Designing a minibinder against spermidine N(1)-acetyltransferase

A glutamate stands out at this site on spermidine N(1)-acetyltransferase from the Terrabacteria group. It sits between an isoleucine and a phenylalanine on a β-strand, offering a binder hydrogen bonds from both its backbone and its side chain.

Target sequence: MTAESDATHWAIEFAGRFIGTARLHSIIPADRRARYAIGILDRDAIGLGLGTEVTLAILRHGFQTLNLHRIDLRVLAYNDRAIRCYLRCGFVEEGRERDAALVGGHWYDDVMMSILEHEWSPRTPR

Starting binder, 70 residues: SNLLKIYGDDPKGASEETQVKTAEVRYKPYLSEKQLEIFVELFKKAYKEHPEMNFNELIAYVKEKFKELQ

Co-folded model of the target and the binder:
Amino acid sequence: MTAESDATHWAIEFAGRFIGTARLHSIIPADRRARYAIGILDRDAIGLGLGTEVTLAILRHGFQTLNLHRIDLRVLAYNDRAIRCYLRCGFVEEGRERDAALVGGHWYDDVMMSILEHEWSPRTPR
Amino acid sequence: SNLLKIYGDDPKGASEETQVKTAEVRYKPYLSEKQLEIFVELFKKAYKEHPEMNFNELIAYVKEKFKELQ
Repeated sequence: MTAESDATHWAIEFAGRFIGTARLHSIIPADRRARYAIGILDRDAIGLGLGTEVTLAILRHGFQTLNLHRIDLRVLAYNDRAIRCYLRCGFVEEGRERDAALVGGHWYDDVMMSILEHEWSPRTPR
Repeated sequence: SNLLKIYGDDPKGASEETQVKTAEVRYKPYLSEKQLEIFVELFKKAYKEHPEMNFNELIAYVKEKFKELQ
């Protein structure tokens, strides 16, 4: 089971309730990089800005604890809320993967975004 | 926020619900829907039967039991 050994996972609770998970995966220590993913699954928690708070905490862990240089992600091109969240966290769009996702019988692009350690600040804006 | 809690790989102190849901979400990509239901039920049972085990120990135990059922 190789995928589990190269990932760090988080469970997210808000007000005592499980609302989702996040992970750094595809961690390559030799290149000091990893891929980020988050899913807020609780319907009542969506829209509360919790994705931003979680992402900033995980970026801190990745850069300060795991000594990463680069953290990147893929996001569906139509997911404006997630993209705005990532931009707020300091991610930069760097590319697009055509027809990378099949959703509901339709092909959609993924947007590639990344953040480098020198672009990240321990006291990120609120 | 003060209300937001983020638990790492071993979600010690998290509720049973959170540990069960974490296991479910973590293994969903690797299992069919039916396999996942069995895996989650095994985890719930192990959680109750082995209070001495942390999350990672429970996961290892359940993975072995799941293999025996295949």

That glutamate is target Glu13. The binder lays a short strand alongside it, pairing the backbones of its Lys5 and Tyr7 with target Glu13 and Ala11. Binder Leu4 and Ile6 reach Val54 on a target helix, while the binder's first helix covers target Phe18 and Thr21. All structures and binding effects here are computed, not measured. Each step mutates the running best, initially the starting design, and is compared with it.

1. The binder with Leu4→Phe + Tyr7→Met is predicted to underperform the running best by a wide margin. Both positions lie on the binder strand, where Leu4 rests against target Glu53 and Val54 and the Tyr7 side chain hydrogen-bonds to target Glu13. Methionine lacks the hydroxyl and phenylalanine needs more room, but the variant has no reliable placement in which to check either explanation.

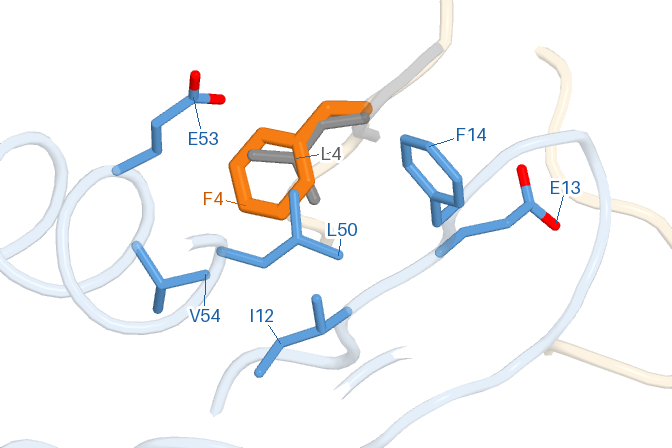
Leu4→Phe beside target Phe14, Glu53 and Val54, with the old side chain gray, the new one orange and target residues blue. Dashes in these pictures mark polar contacts in a single prediction; the text follows the consensus of the predictions, so the two can differ.

2. Following Leu3→Met + Thr18→Asn, predicted binding is sharply reduced. Leu3, just before the binder strand, lies against target Phe14 and Ala15. Thr18, in the first helix, hydrogen-bonds to target Glu13 and touches target Phe18. No convincing complex emerges for the variant. Asparagine may miss threonine's methyl group, though either mutation could be responsible.

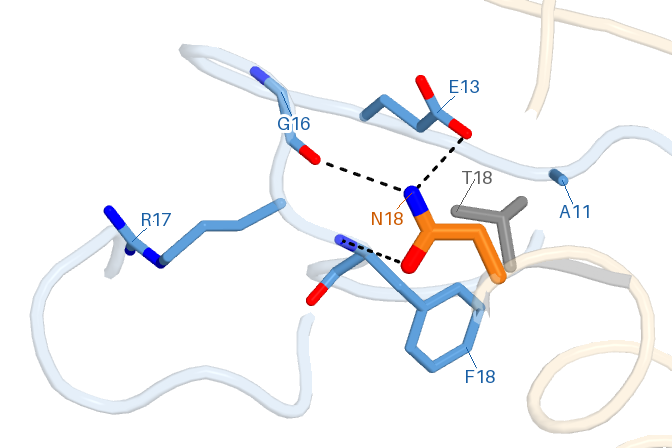
Thr18→Asn with target Ala11, Glu13 and Phe18.

3. For the variant Leu4→Ile + Ala14→Ile, computed affinity is far lower than for the running best. Binder Ala14 is a loop residue that only grazes target Glu13, so a larger side chain may not fit. At position 4, isoleucine moves the branch next to the backbone, which could spoil packing on the target helix. With the binding mode unresolved, both ideas remain inferences.

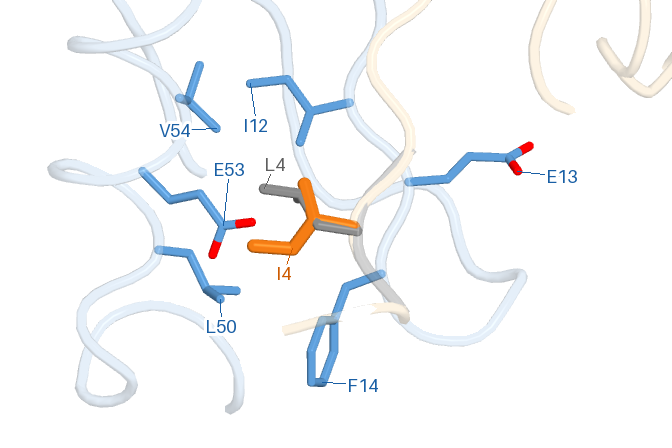
Leu4→Ile near target Leu50, Glu53 and Val54.

4. In silico, Leu4→Phe alone should lower affinity for the target. Leucine's fit against target Glu53 and Val54 gives way to an uncertain placement of the binder. This isolates one mutation from step 1 and suggests that hydrophobicity is not enough here, since a rigid ring has different space requirements from a branched chain.

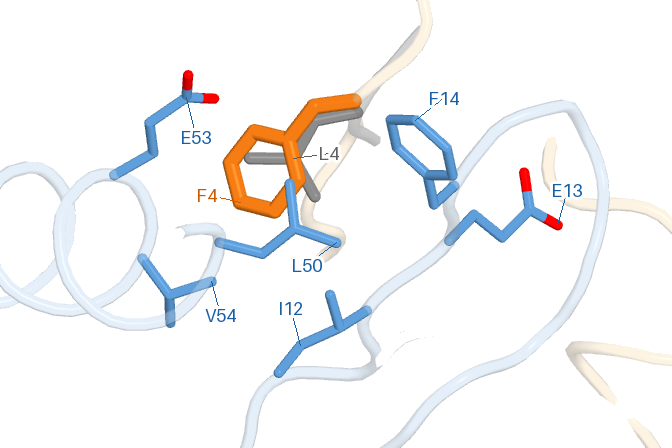
The single mutation Leu4→Phe among target Phe14, Leu50, Glu53 and Val54.

5. If I had to sum up the prediction for Leu3→Gln + Lys21→Tyr in a word, it'd be worse, and by a lot. Binder Leu3 covers target Phe14 and Ala15, and Lys21 in the first helix leans on target Phe18. The variant cannot be positioned with confidence. Polar glutamine is plausibly a poor cover for a nonpolar patch, but the tyrosine may contribute too.

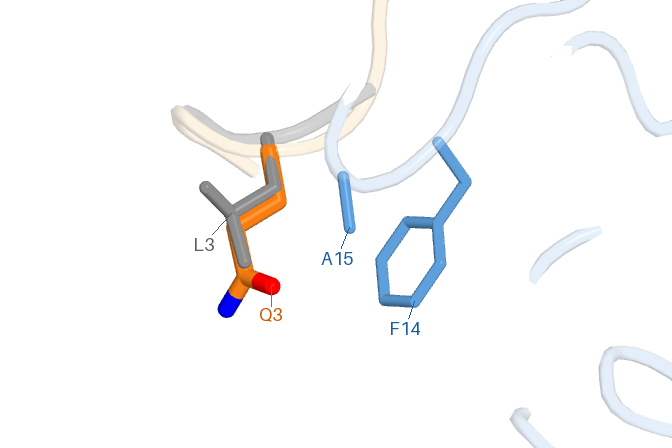
Leu3→Gln next to target Phe14 and Ala15.

6. Lys63→Ala is a large loss for modelled binding. This lysine sits in the binder's third helix and only brushes target Met1, yet the variant has no dependable bound arrangement. So faint a contact does not explain the result. The starting design remains the running best.

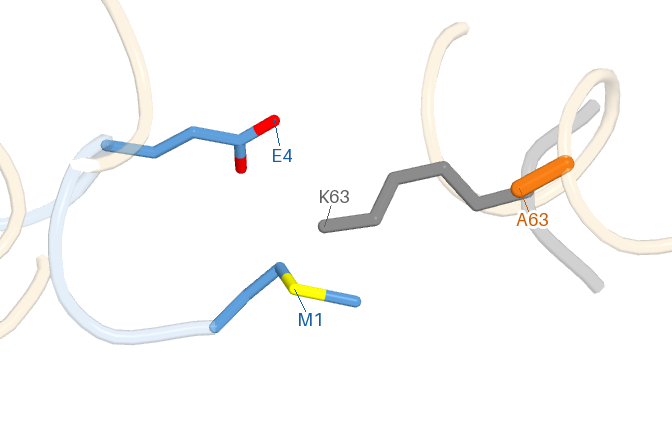
Lys63→Ala near target Met1 and Glu4, with the variant laid onto the earlier design's pose.

7. The binder with Lys21→Arg is predicted to outbind the running best. Both side chains lie against target Phe18, so the contact partner is unchanged. Arginine's flat, charged guanidinium group often sits well on an aromatic ring, which may be the advantage here. Arg21 is carried forward.

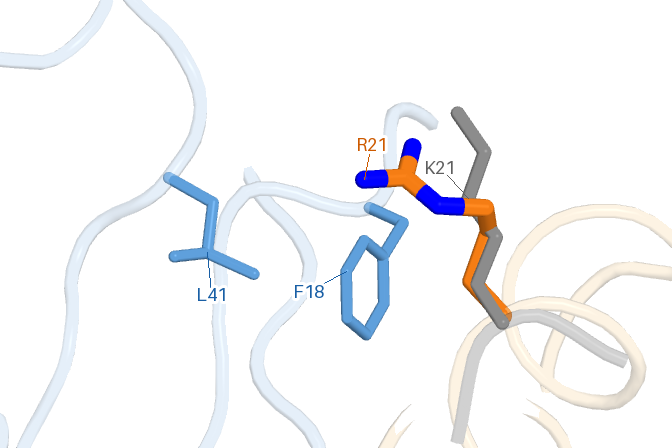
Lys21→Arg with target Phe18 and Leu41.

8. Following Pro11→Leu + Arg21→Lys + Lys28→Arg, computed binding is enhanced. In the binder loop, Pro11 makes no lasting contact, whereas Leu11 reaches target Ala11. The restored Lys21 still meets target Phe18, and position 28 in the first helix has no stable partner before or after. Binder Val25 moves from target Thr21 to Phe18 and Leu41, while binder Tyr27 loses its hydrogen bond and packing with target Glu4. The new nonpolar contacts are a plausible cause, though no mutation is isolated. This variant becomes the running best.

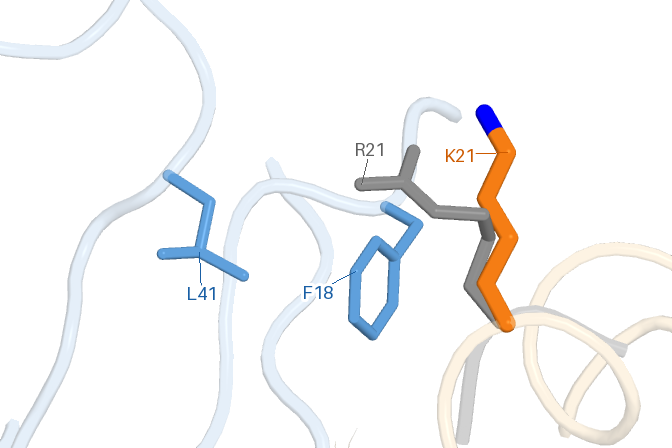
Arg21→Lys beside target Phe18 and Leu41.

9. The variant Leu3→Phe + Leu4→Phe + Arg26→Ala has lower predicted affinity than the running best. Phe3 keeps the backbone bond to target Ala15 but loses leucine's packing. Phe4 leaves target Glu53 and Val54 for Phe14, Leu48 and Leu50. In the first helix, Ala26 hardly reaches target His9, where arginine rests, and binder Asp9 also loses a hydrogen bond to that histidine's backbone. Extra packing elsewhere apparently fails to compensate.

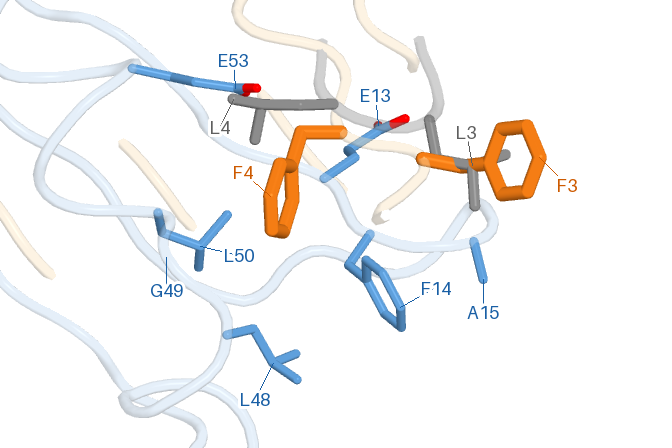
Leu3→Phe + Leu4→Phe with target Phe14, Ala15, Leu48 and Leu50.

10. In silico, Leu11→Arg + Thr22→Tyr should weaken binding. Arg11 trades packing on target Ala11 for a hydrogen bond to the target His9 backbone. Thr22 in the first helix only skims the surface, while Tyr22 spreads over target His9, Trp10, Ala11, Phe18 and Thr21. More contact need not help: losing the leucine or burying polar groups may cost more than the ring returns.

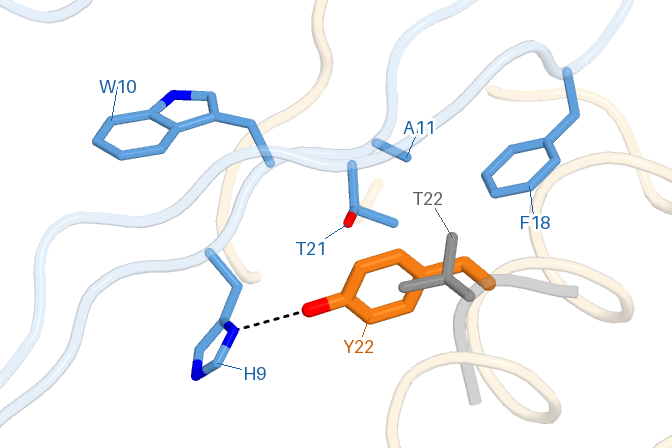
Thr22→Tyr among target His9, Trp10, Ala11, Phe18 and Thr21.

11. My one-word summary of the prediction for Lys5→Arg + Val25→Phe is worse. Strand position 5 keeps its backbone bond to target Glu13. In the first helix, Phe25 retains valine's contact with target Leu41 but exchanges target Phe18 for Thr21. A compact side chain may suit this patch better, although the arginine cannot be cleared of blame.

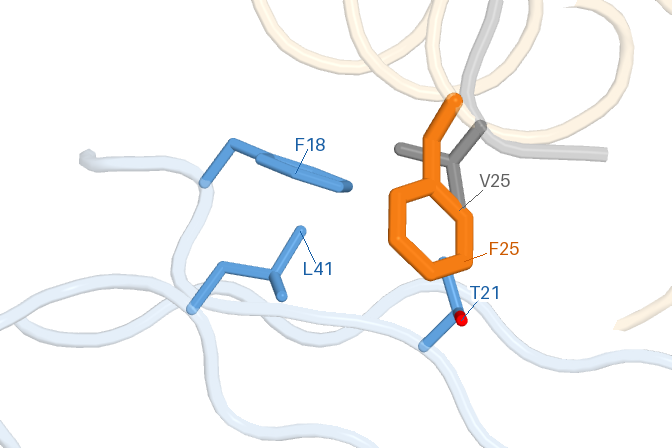
Val25→Phe with target Phe18, Thr21 and Leu41.

12. Leu3→Gln + Leu4→Gly + Phe39→Asn is a heavy loss for predicted binding. It removes the leucines covering target Phe14, Ala15, Glu53 and Val54, along with a second-helix phenylalanine that touches target Met1. No trustworthy complex results. Besides the lost hydrophobic surface, glycine may loosen the strand and asparagine may unsettle the binder's fold.

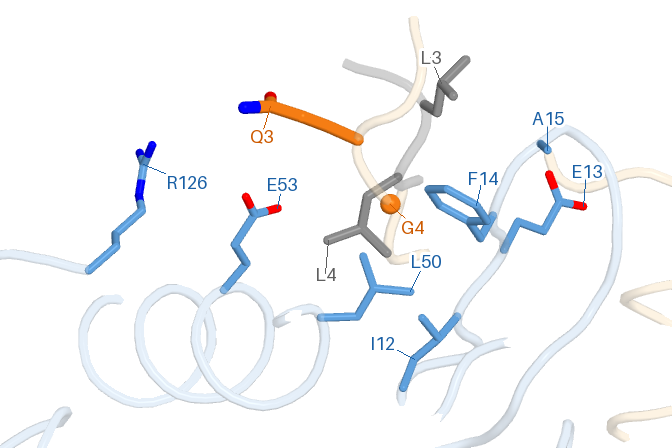
Leu3→Gln + Leu4→Gly near target Phe14, Ala15, Leu50 and Glu53.

13. The binder with Lys63→Phe is expected to fall far short of the running best. Lysine's glancing contact with target Met1 is replaced by packing on target Leu41, but the whole binder shifts and its Ser1 loses a backbone hydrogen bond to target Glu53. The ring may favor a poorer orientation. Since alanine also fares badly, the lysine may matter in a way its contacts do not reveal.

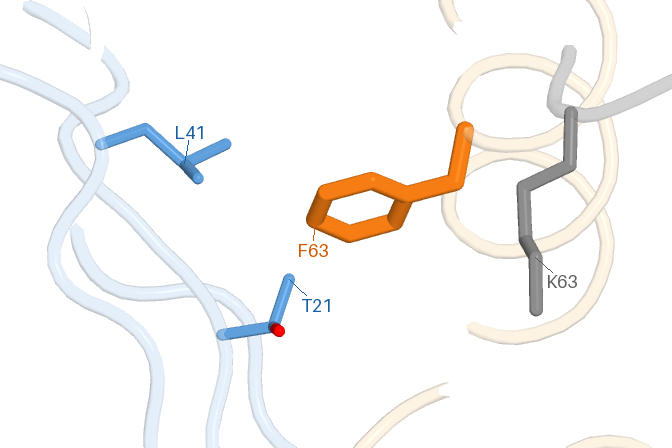
Lys63→Phe near target Thr21 and Leu41, with the old binder laid onto the new pose.

14. Following Asp9→Thr + Arg26→Leu, modelled binding is essentially unaltered. In the loop after the strand, Thr9 keeps the backbone pairing with target His9 but gives up aspartate's additional bond to that backbone and its packing on target Thr8. Leu26 rests on target His9 as arginine does, and binder Val25 slips from target Phe18 and Leu41 to Thr21. The effects may be small or may cancel, and neither mutation is kept.

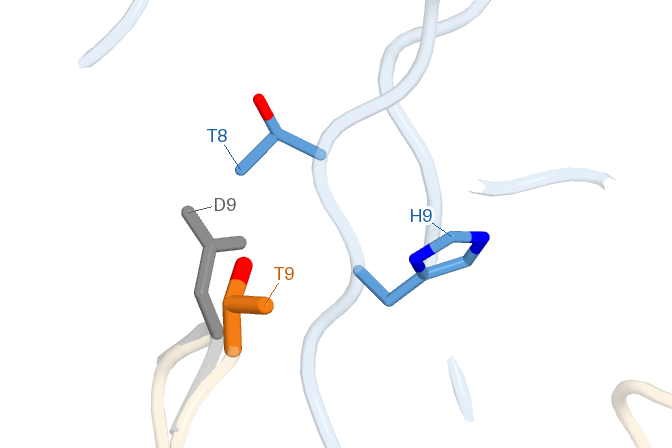
Asp9→Thr beside target Thr8 and His9.

15. For the variant Asp9→Leu, computed affinity is lower than for the running best. Leu9 makes only fleeting contact with target Ala7 and His9, and the hydrogen bonding to His9 is gone, backbone pairing included. This stretch of target offers backbone polar groups, which probably suit a small polar partner better than a hydrocarbon.

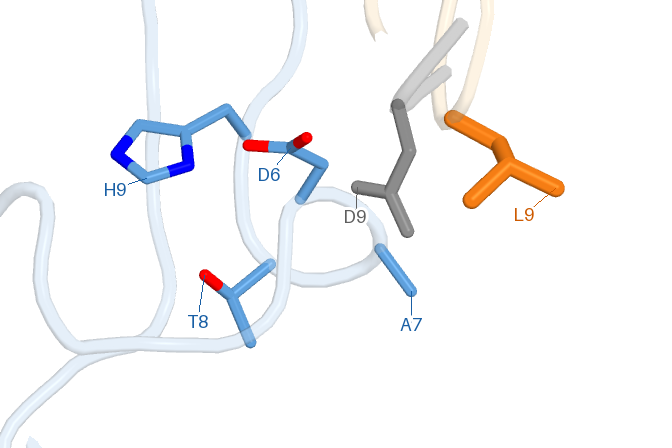
Asp9→Leu with target Asp6, Ala7, Thr8 and His9.

16. In silico, Ser1→Tyr + Leu11→Gln + Val25→Gln should lower affinity greatly. The binder's N-terminal residue loses its backbone bond to target Glu53, and Gln11 scarcely meets target Ala11. Gln25 still lies on target Phe18 and Leu41, but brings an amide to a greasy patch. Each change could hurt, and their shares cannot be separated.

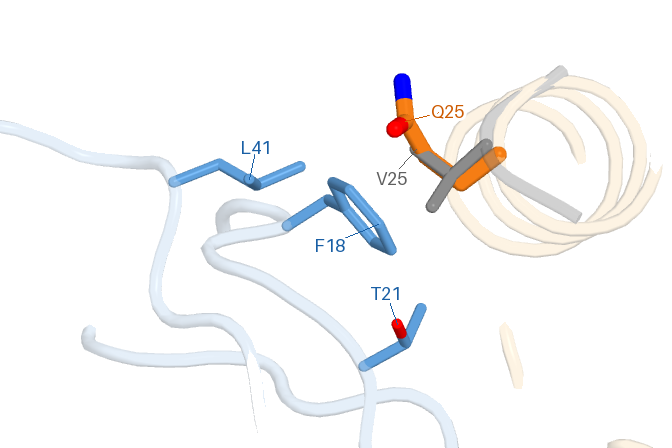
Val25→Gln near target Phe18, Thr21 and Leu41.

17. Summed up briefly, the forecast for Leu4→His + Arg26→Glu is much worse. His4 hydrogen-bonds to target Glu53 and touches Phe14 and Leu50, but abandons Val54. Glu26 stays on target His9 and adds a salt bridge to target Arg23 and a hydrogen bond to target Thr21. Meanwhile the binder moves, breaking the bonds from its Ser1 to target Glu53 and from its Asp9 to target His9. The new polar contacts seem to come at the expense of the original alignment.

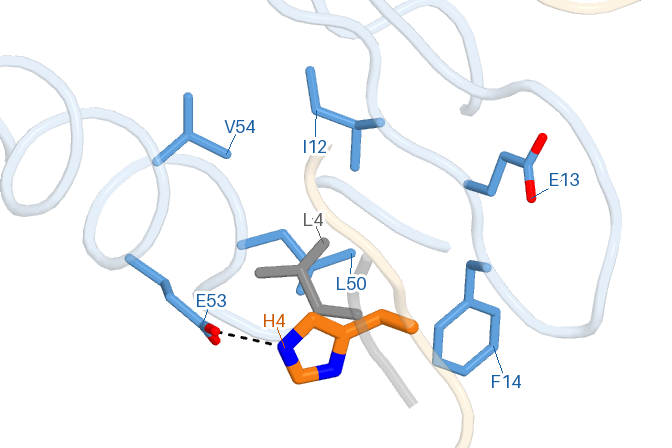
Leu4→His among target Phe14, Leu50, Glu53 and Val54.

18. Ile6→Leu + Asp9→Asn is a gain for predicted binding. On the strand, Leu6 keeps target Val54 and exchanges target Trp10 for Ile12. Asn9 preserves the pairing with target His9, packs against target Ala7 instead of Thr8, and hydrogen-bonds to the backbones of target Asp6, Thr8 and His9. Unlike aspartate, its side chain can donate as well as accept hydrogen bonds, which may explain the wider network. Either mutation could supply the gain, and both are kept.

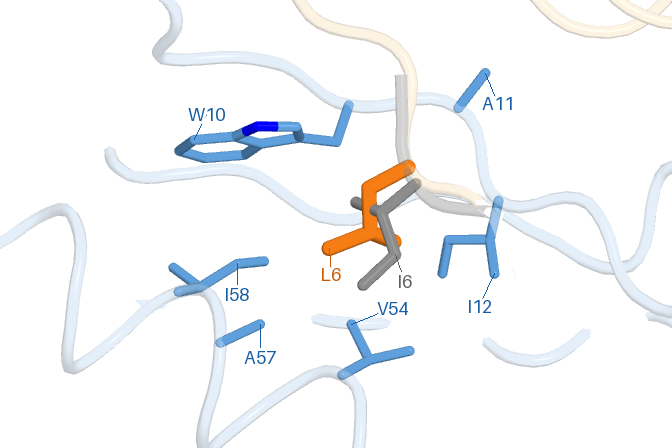
Ile6→Leu with target Trp10, Ile12 and Val54.

The overall best is the design from step 18, which differs from the start by Ile6→Leu + Asp9→Asn + Pro11→Leu + Lys28→Arg. It is predicted to bind far better than the starting design, and its interface is modelled with confidence.

Final sequence: SNLLKLYGNDLKGASEETQVKTAEVRYRPYLSEKQLEIFVELFKKAYKEHPEMNFNELIAYVKEKFKELQ

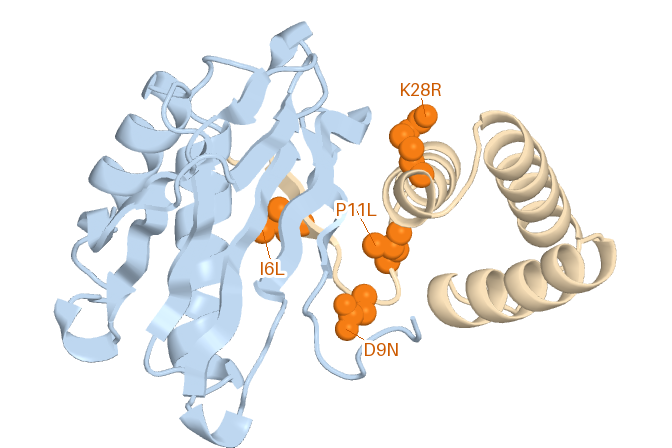
The final complex, with the target pale blue, the binder pale orange and side chains that differ from the start as orange spheres.

So what does this target want? The predictions favor a binder strand paired with the backbone of target Ala11 and Glu13, extended by flanking bonds to target His9 and Ala15. Along it, they favor leucines at binder positions 3, 4 and 6, which together cover target Ile12, Phe14, Ala15 and Val54. Every variant replacing Leu4 fares worse, though only phenylalanine is tested alone. Target Glu13 is met by hydroxyl-bearing residues, in the final design binder Tyr7, Ser15 and Thr18.

Beyond the strand, the favored pattern is a small polar side chain such as asparagine at binder position 9, leucine at 11 over target Ala11, lysine or arginine at 21 against target Phe18, and compact valine at 25 by target Phe18 and Leu41. Arginine wins the only direct comparison at 21, although the final design carries lysine.

The predictions argue against aromatic or polar replacements for Leu4, leucine at position 9, and swapping Lys63 for a nonpolar residue merely because it looks peripheral. They also disfavor new contacts that displace the binder and cost it the hydrogen bonds to target His9 or Glu53.